# Substitutions in a minibinder against a nucleotidyltransferase domain-containing protein

The target was a nucleotidyltransferase domain-containing protein from the TACK group.

Target sequence: MAAGCSLKDSAIEVAEELAQFVSSKLRDVVAVLHGSYARGDFNGWSDVDVLAVVKGPLPQDPLRRLDLVEGCLARAPRVEPIMITLEEFKTLLKKNDPLTLSALGEGVPLVGGLEALLREADI

Starting binder sequence: MSEETRAGLERVRGMAEAARGGPEQEAKLAEVRKYLEVIMTSREAKDRRLAAKLVRQALKELVQLFDDPEIHRQLRAGGRVMSRVIEEAQ

Computed backbone of the complex, before any changes:
């Protein structure tokens, strides 16, 4: 229990640092925790899952998207970022993709507001 | 990259080539194969680390798509290999 609380605190700080780093590089970023850290059912080996939704364009190759934040990721080997465009998020949401449902249902905000972003869009 | 890690990568590659499933499983296995190739061939430590993160995530998703405990053991072992790749590619 104590180790889980400590890891959550440390993991949230790293995730917030990543989210702020993404926000400093790209405009109009919303970032949330999802997965086990958002639910509170993580353990000492759980990845810290971060979803960043960006209004602007991103490289098509997911590896090149991670390249944008590699400096931060090098210090955070357990952080698992997913970076997608708002258009990609909207497409996934229409398909009821588990990522989008998790982010909306249990996401813990790190930067910006996901619901506010969706209200500005027609979804 | 250590010889032990290379042996682990070969086992993960073999698993990804042999495994069968429906369309969701096949798409995710294709992702695994793609980024394993990056890990095994790229001269850039950064690319190997990033590809290993992508493979580790895909393996985690595959655990949710299969119900076979032996496949789960192989997928989880593969995740540990990816963690080692990330650590060694500092």

All structures were computed, and the effect of each substitution was judged from those predictions rather than measured.

## Candidate 1: Q57R

Q57R, in binder helix 3, gave a better predicted binder than the starting design. Gln57 had only grazed target Asp49 and Glu80, whereas arginine lay against target Ile82. The longer side chain probably helped by reaching that nonpolar surface, and its charge may also have suited the acidic surroundings. This candidate became the baseline.

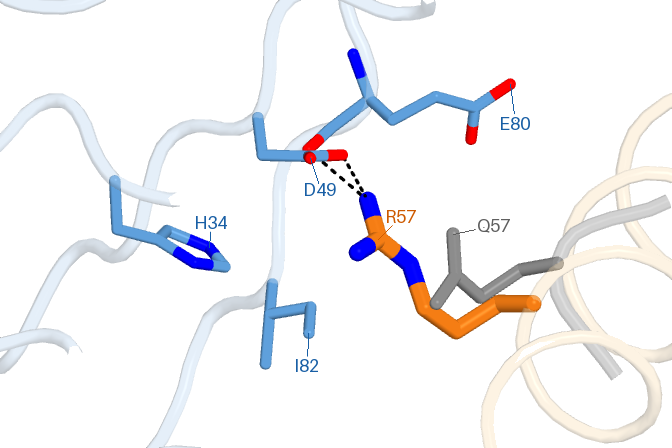
Q57R, with the old side chain in gray, the new one in orange, and target His34, Asp49, Glu80 and Ile82 in blue. Each close-up shows one of several predicted models, with close polar atoms joined by dashes; the text follows the consensus of the predictions, so the two can differ.

## Candidate 2: E24D

With E24D in helix 2, the design was a far poorer predicted binder than the baseline. Glu24 had sat near the like-charged target Asp97. Aspartate kept that charge on a shorter side chain, but the binder could no longer be placed confidently on the target, so the contacts did not explain the loss. Glu24 stayed.

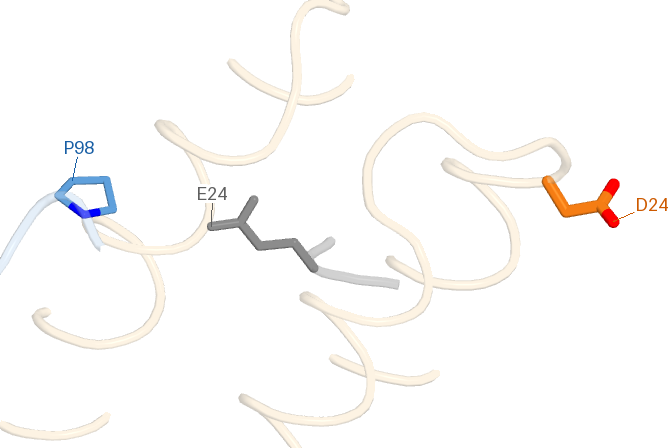
E24D, with the variant laid onto the earlier design's pose and target Pro98 drawn.

## Candidate 3: K53R

K53R, in helix 3, produced a better predicted binder and was carried forward. Lys53 had hydrogen-bonded to the backbone of target Pro77. Arginine instead bonded to the backbone of target Leu73, Ala76 and Val79 while resting against Leu73 and Pro77. A guanidinium group can donate hydrogen bonds in several directions, which probably suited the carbonyls where the target passed from helix through loop to strand.

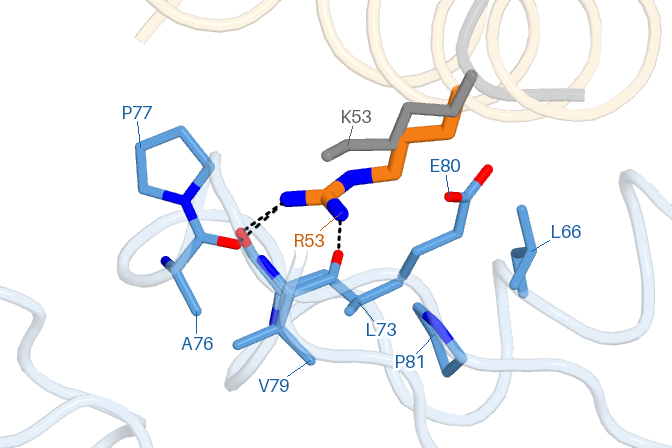
K53R among target Leu73, Ala76, Pro77 and Val79.

## Candidate 4: E31D

The helix 2 substitution E31D made neither a better nor a poorer predicted binder. Glutamate and aspartate both lacked any lasting contact with the target, consistent with a position that contributed little to the interface. The baseline kept Glu31.

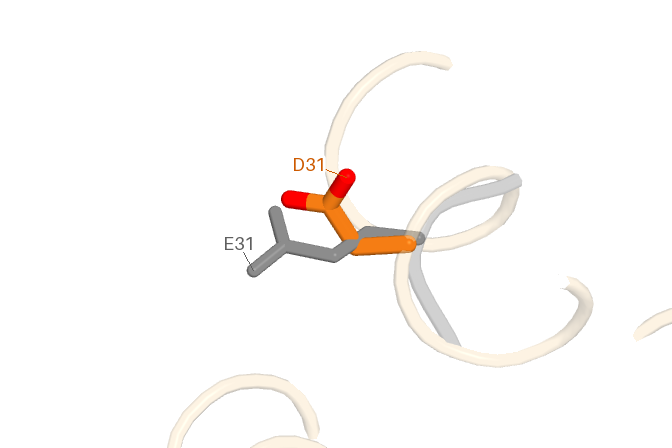
E31D, with no target residue close enough to be drawn.

## Candidate 5: M82L/R84E

Together, M82L/R84E in helix 4 yielded a better predicted binder, and both entered the baseline. Neither position touched the target consistently before or after, so direct contacts did not account for the gain. Altered helix packing or surface charge may have played a part, but the two substitutions were not tested separately.

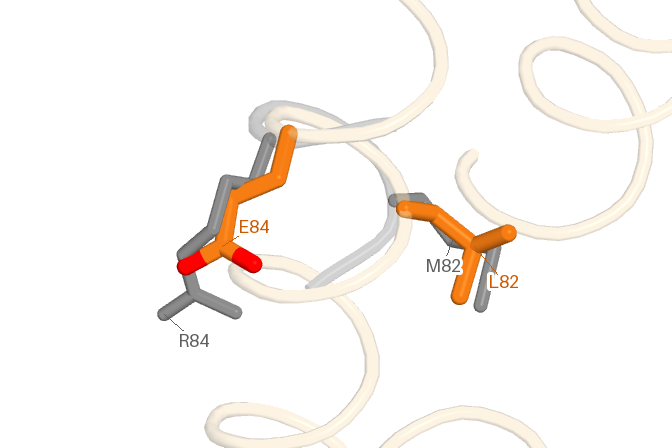
M82L/R84E, with no target residue within drawing distance.

## Candidate 6: K46V/R53I

A far poorer predicted binder resulted from K46V/R53I, both in helix 3. Val46 still touched target Glu70 but lost the lysine's salt bridge to target Asp67. Ile53 lay against target Leu66 and Leu73 without the arginine's backbone hydrogen bonds. Binder Asp47 also came close to the like-charged target Asp67. Nonpolar contact apparently could not replace the polar interactions, and the pair was dropped.

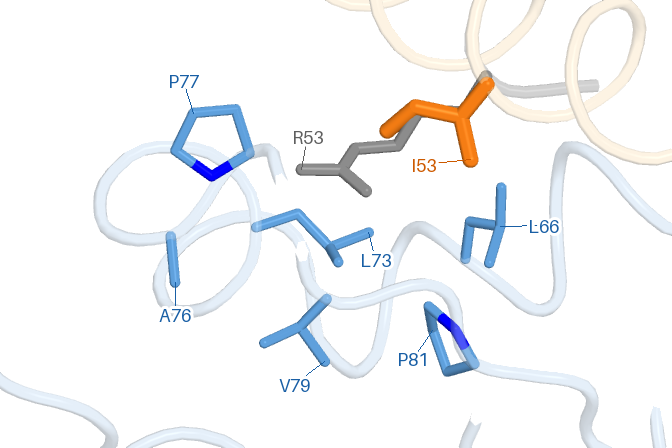
R53I with target Leu66, Leu73, Ala76, Pro77 and Val79.

## Candidate 7: R53K

R53K restored the original lysine and gave a poorer predicted binder. The hydrogen bonds to the backbone of target Leu73, Ala76 and Val79 gave way to bonding at Pro77, and binder Ile86 lost its contact with that proline. This mirrored candidate 3 and suggested that arginine's shape mattered beyond its charge. Arg53 was retained.

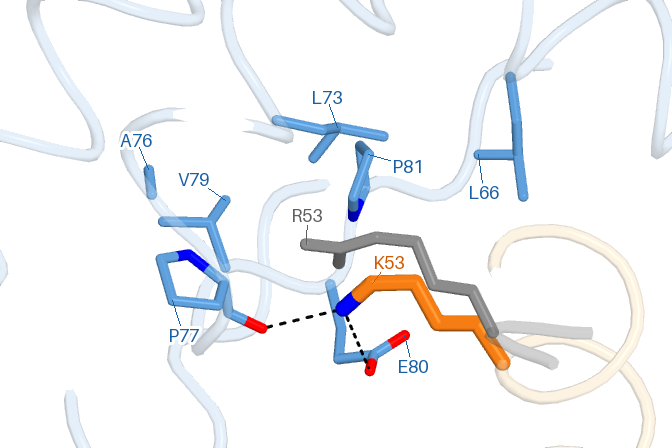
R53K beside target Leu73, Ala76, Pro77, Val79 and Glu80.

## Candidate 8: Y35W/L50I

The candidate carrying Y35W/L50I, in helices 2 and 3, was a far poorer predicted binder and was set aside. Trp35 met target Pro62 and Leu63 but lacked the tyrosine's hydrogen bond to target Asp61. Ile50 kept the leucine's target partners, Leu63, Leu66, Asp67 and Glu70. Nearby, target Leu63 lost contact with binder Leu54 and gained it with binder Asp47. The missing hydrogen bond, the rearranged packing or both could have been responsible.

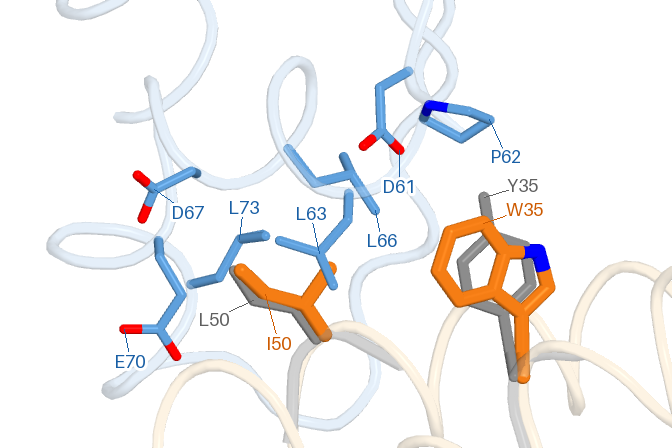
Y35W/L50I with target Asp61, Pro62, Leu63, Leu66, Asp67 and Glu70.

## Candidate 9: K46R

K46R left the design about as good a predicted binder as the baseline. In helix 3, arginine preserved the salt bridge to target Asp67, added one to target Glu70 and hydrogen-bonded to the Asp67 backbone. The extra contacts brought no evident benefit, perhaps because lysine already supplied the charge this acidic patch favored. Lys46 remained.

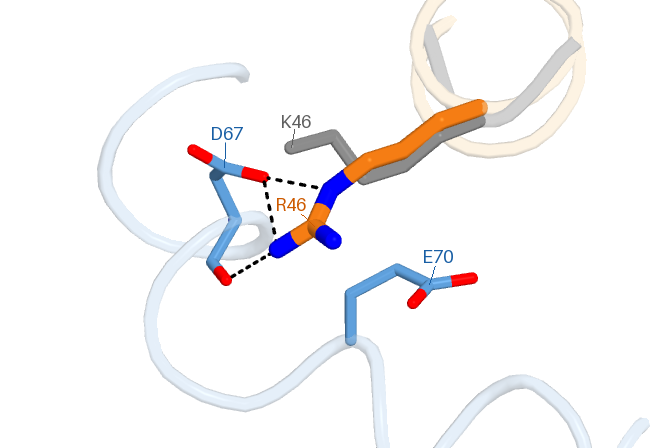
K46R next to target Asp67 and Glu70.

## Candidate 10: R53E

The charge reversal R53E made a far poorer predicted binder. Glutamate merely brushed target Leu66 and, as a hydrogen-bond acceptor, could not take over arginine's bonds to backbone carbonyls. The losses extended along helix 3: binder Arg56 let go of the target Pro77 backbone, Arg57 left target Ile82, and Lys60 lost its salt bridge to target Asp49. Arg53 thus seemed to help seat its neighbors, and it stayed.

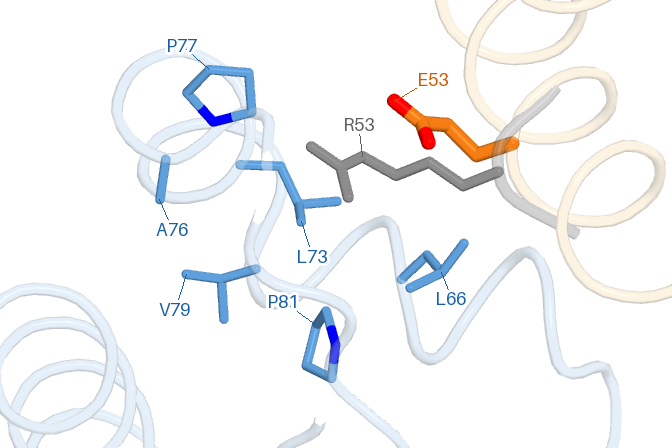
R53E with target Leu66, Leu73, Ala76, Pro77 and Val79.

## Candidate 11: K46E/L54G

K46E/L54G, in helix 3, was a far poorer predicted binder and was discarded. Lys46 had paired with target Asp67, and Leu54 had covered target Pro62, Leu63 and Leu66. No reliable arrangement of the new complex emerged. Plausible causes included repulsion between Glu46 and the target's acids, the missing leucine side chain and glycine's tendency to loosen helices.

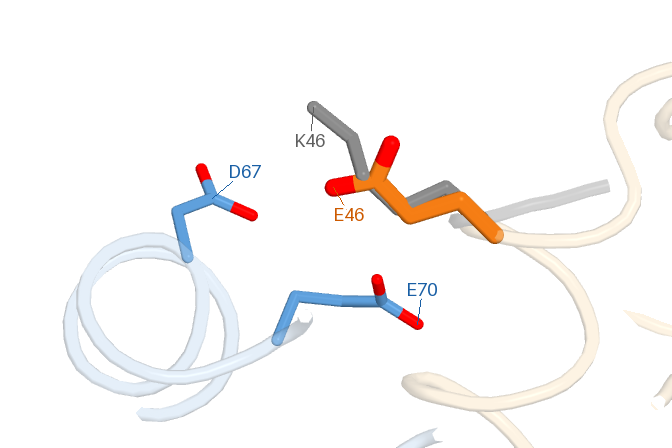
K46E with target Asp67 and Glu70.

## Candidate 12: K46G/R53I

With K46G/R53I, the design was a poorer predicted binder, and the baseline stood. Gly46 hardly reached target Glu70 and formed no salt bridge, while Ile53 kept only a contact with target Leu73. Binder Leu50 lost target Asp67, binder Asp47 approached that same acid, and binder Arg49 gained target Ala74. The drop was smaller than with K46V/R53I, a difference the contacts did not clearly explain.

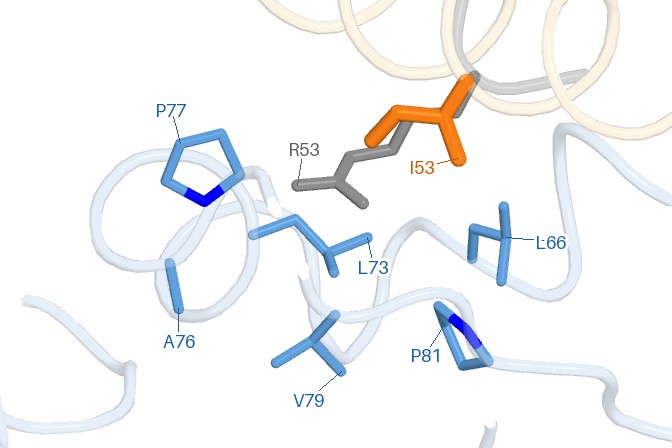
R53I near target Leu73, Ala76, Pro77 and Val79.

## Candidate 13: R53L

On its own, R53L gave a poorer predicted binder and was not kept. Leucine made only glancing contact with target Leu66, Leu73 and Glu80, and binder Ile86 came away from target Pro77. Although the surrounding target side chains were largely nonpolar, the site appeared to reward hydrogen bonding to the backbone, which a leucine side chain could not provide.

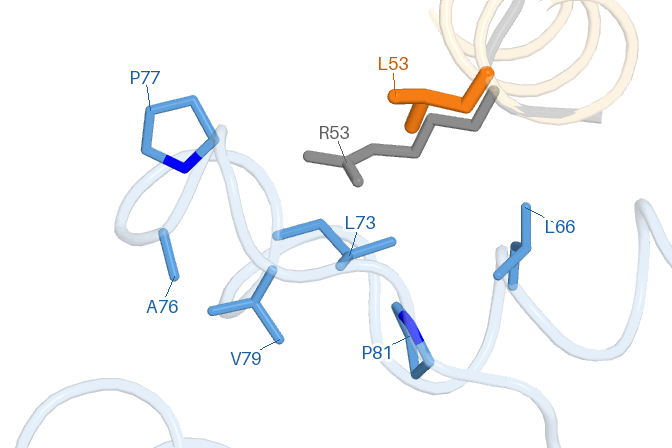
R53L among target Leu66, Leu73, Pro77 and Val79.

## Candidate 14: L50E/R57K

The helix 3 pair L50E/R57K produced a far poorer predicted binder, so the baseline was unchanged. Leu50 had spanned target Leu63, Leu66, Asp67 and Glu70, but glutamate touched only Leu66. Lys57 held on to target Ile82 and lost Glu80. Like charges also drew together, binder Lys46 with target Arg64 and binder Asp47 with target Asp67. A carboxylate facing leucines and acids was a likely cause, though neither substitution was isolated.

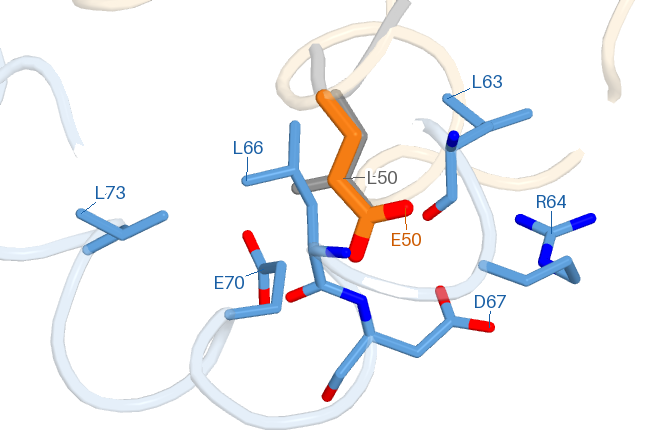
L50E with target Leu63, Arg64, Leu66, Asp67 and Glu70.

## Candidate 15: R53V/L54W

R53V/L54W was a far poorer predicted binder and went no further. Val53 touched target Leu66 without any of arginine's hydrogen bonds. Trp54 retained target Pro62 but not Leu63 or Leu66. Binder Tyr35 lost its bond to target Asp61, and binder Leu50 lost target Leu63, suggesting that the bulky ring fitted badly, although both substitutions could have contributed. A new salt bridge from binder Arg56 to target Asp47 and a hydrogen bond from binder Gln90 to the target Ala74 backbone did not compensate.

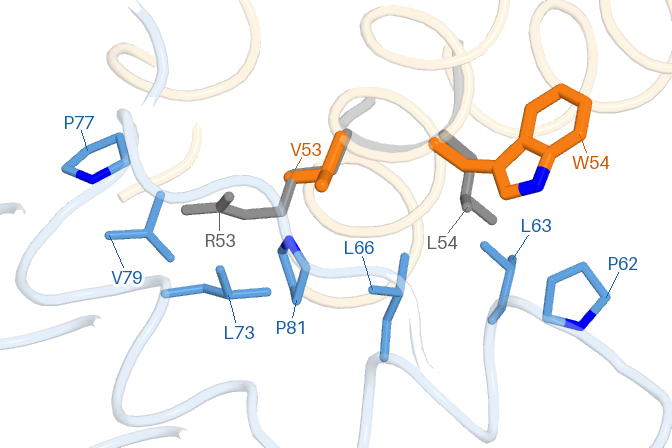
R53V/L54W with target Pro62, Leu63, Leu66, Leu73 and Pro77.

## Candidate 16: V38I/R56Q

A poorer predicted binder came from V38I/R56Q, and neither substitution was adopted. In helix 2, Ile38 settled against target Leu63, which valine had scarcely reached. In helix 3, Gln56 lost the arginine's hydrogen bond to the target Pro77 backbone and only skimmed target Glu80. Binder Lys60 also lost its salt bridge to target Asp49. The polar losses may have outweighed the added packing.

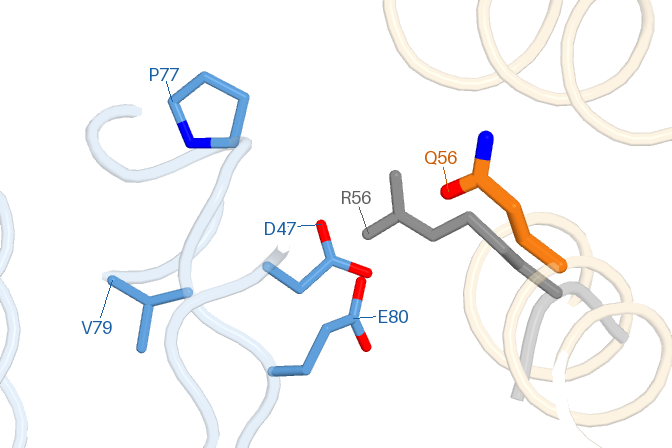
R56Q with target Asp47, Pro77, Val79 and Glu80.

## Candidate 17: L54K

L54K turned the baseline into a far poorer predicted binder. Lysine made little contact with target Pro62, Leu63 and Leu66, the nonpolar patch that leucine had covered. As in candidate 15, binder Tyr35 lost its bond to target Asp61 and binder Leu50 lost target Leu63. Burying a charge there was probably unfavorable, and the neighboring contacts seemed to depend on leucine's fit. Leu54 was kept.

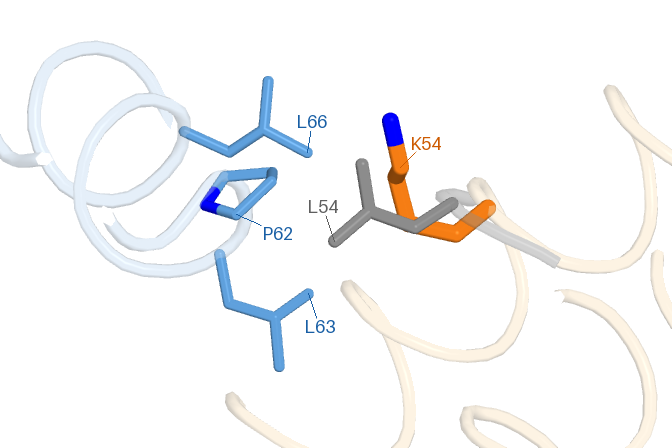
L54K beside target Pro62, Leu63 and Leu66.

## Candidate 18: R53V

R53V alone gave a poorer predicted binder and was rejected. The short valine touched target Leu66 in place of arginine's contacts around Leu73 to Val79, and binder Asp47 moved near the like-charged target Asp67. The missing backbone hydrogen bonds were again the likely cost. The drop was milder than with R53V/L54W, implying that tryptophan had added harm of its own.

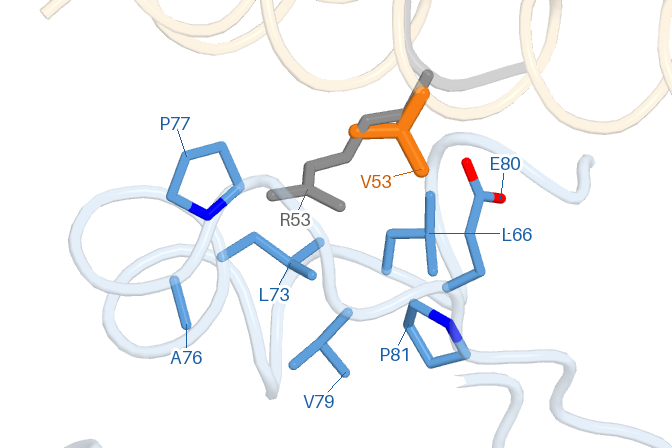
R53V with target Leu66, Leu73, Ala76, Pro77 and Val79.

## Candidate 19: I86K

After I86K in helix 4, the design was a comparable predicted binder to the baseline. Ile86 had rested against target Pro77, whereas lysine hydrogen-bonded to its backbone and formed a salt bridge with target Glu80. Meanwhile, binder Arg56 gave up its own bond to Pro77 and paired with target Asp47. The gains and losses may have cancelled, and Ile86 stayed.

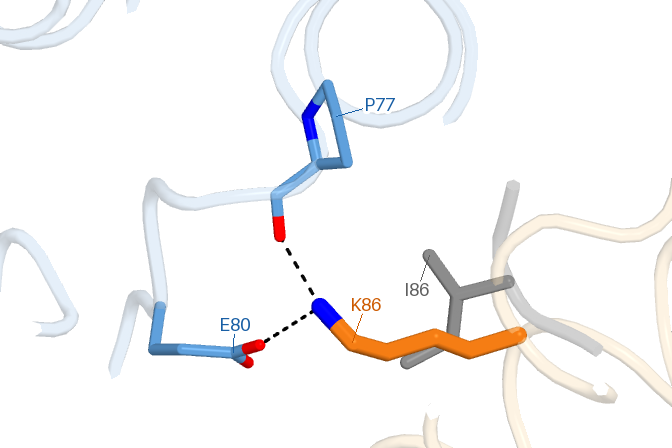
I86K with target Pro77 and Glu80.

## The resulting design: K53R/Q57R/M82L/R84E

The best design overall was candidate 5, which carried K53R/Q57R/M82L/R84E. It was a far better predicted binder than the starting design, and its interface was modelled with confidence.

Final binder sequence: MSEETRAGLERVRGMAEAARGGPEQEAKLAEVRKYLEVIMTSREAKDRRLAARLVRRALKELVQLFDDPEIHRQLRAGGRVLSEVIEEAQ

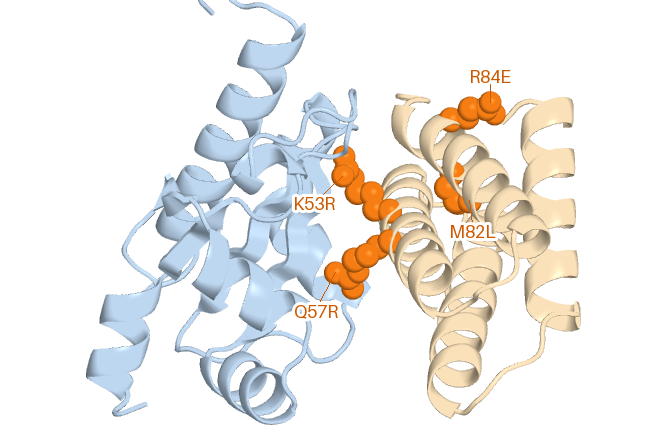
The whole final complex, with the target in pale blue, the binder in pale orange and the side chains that differ from the start as orange spheres.

## What the predictions favored

The predictions favored an interface carried by binder helix 3, with a nonpolar center and mostly basic flanks. Leucines at binder positions 50 and 54 covered the patch formed by target Pro62, Leu63 and Leu66, while binder Tyr35 hydrogen-bonded to target Asp61 at its edge. The evidence was most direct for Leu54, since positions 35 and 50 were changed only in pairs.

The clearest preference was for arginine at binder position 53, bonding to the backbone of target Leu73, Ala76 and Val79. Arginine also did better than glutamine at position 57, against target Glu80 and Ile82. Lysine and arginine served about equally at position 46, opposite target Asp67. Binder Arg56 bonded to the target Pro77 backbone, though its contribution was not isolated. Further salt bridges, never tested directly, joined binder Asp47 to target Arg64, binder Arg49 to target Glu70, and binder Lys60 to target Asp47, Asp49 and Glu80.

The predictions disfavored every replacement tried for Arg53, and every candidate that put a charge, glycine or tryptophan into the nonpolar center. Extra salt bridges at the rim did not by themselves improve predicted binding. Positions outside the main interface also deserved care, as Glu24 and the Leu82/Glu84 pair were preferred for reasons the contacts did not reveal.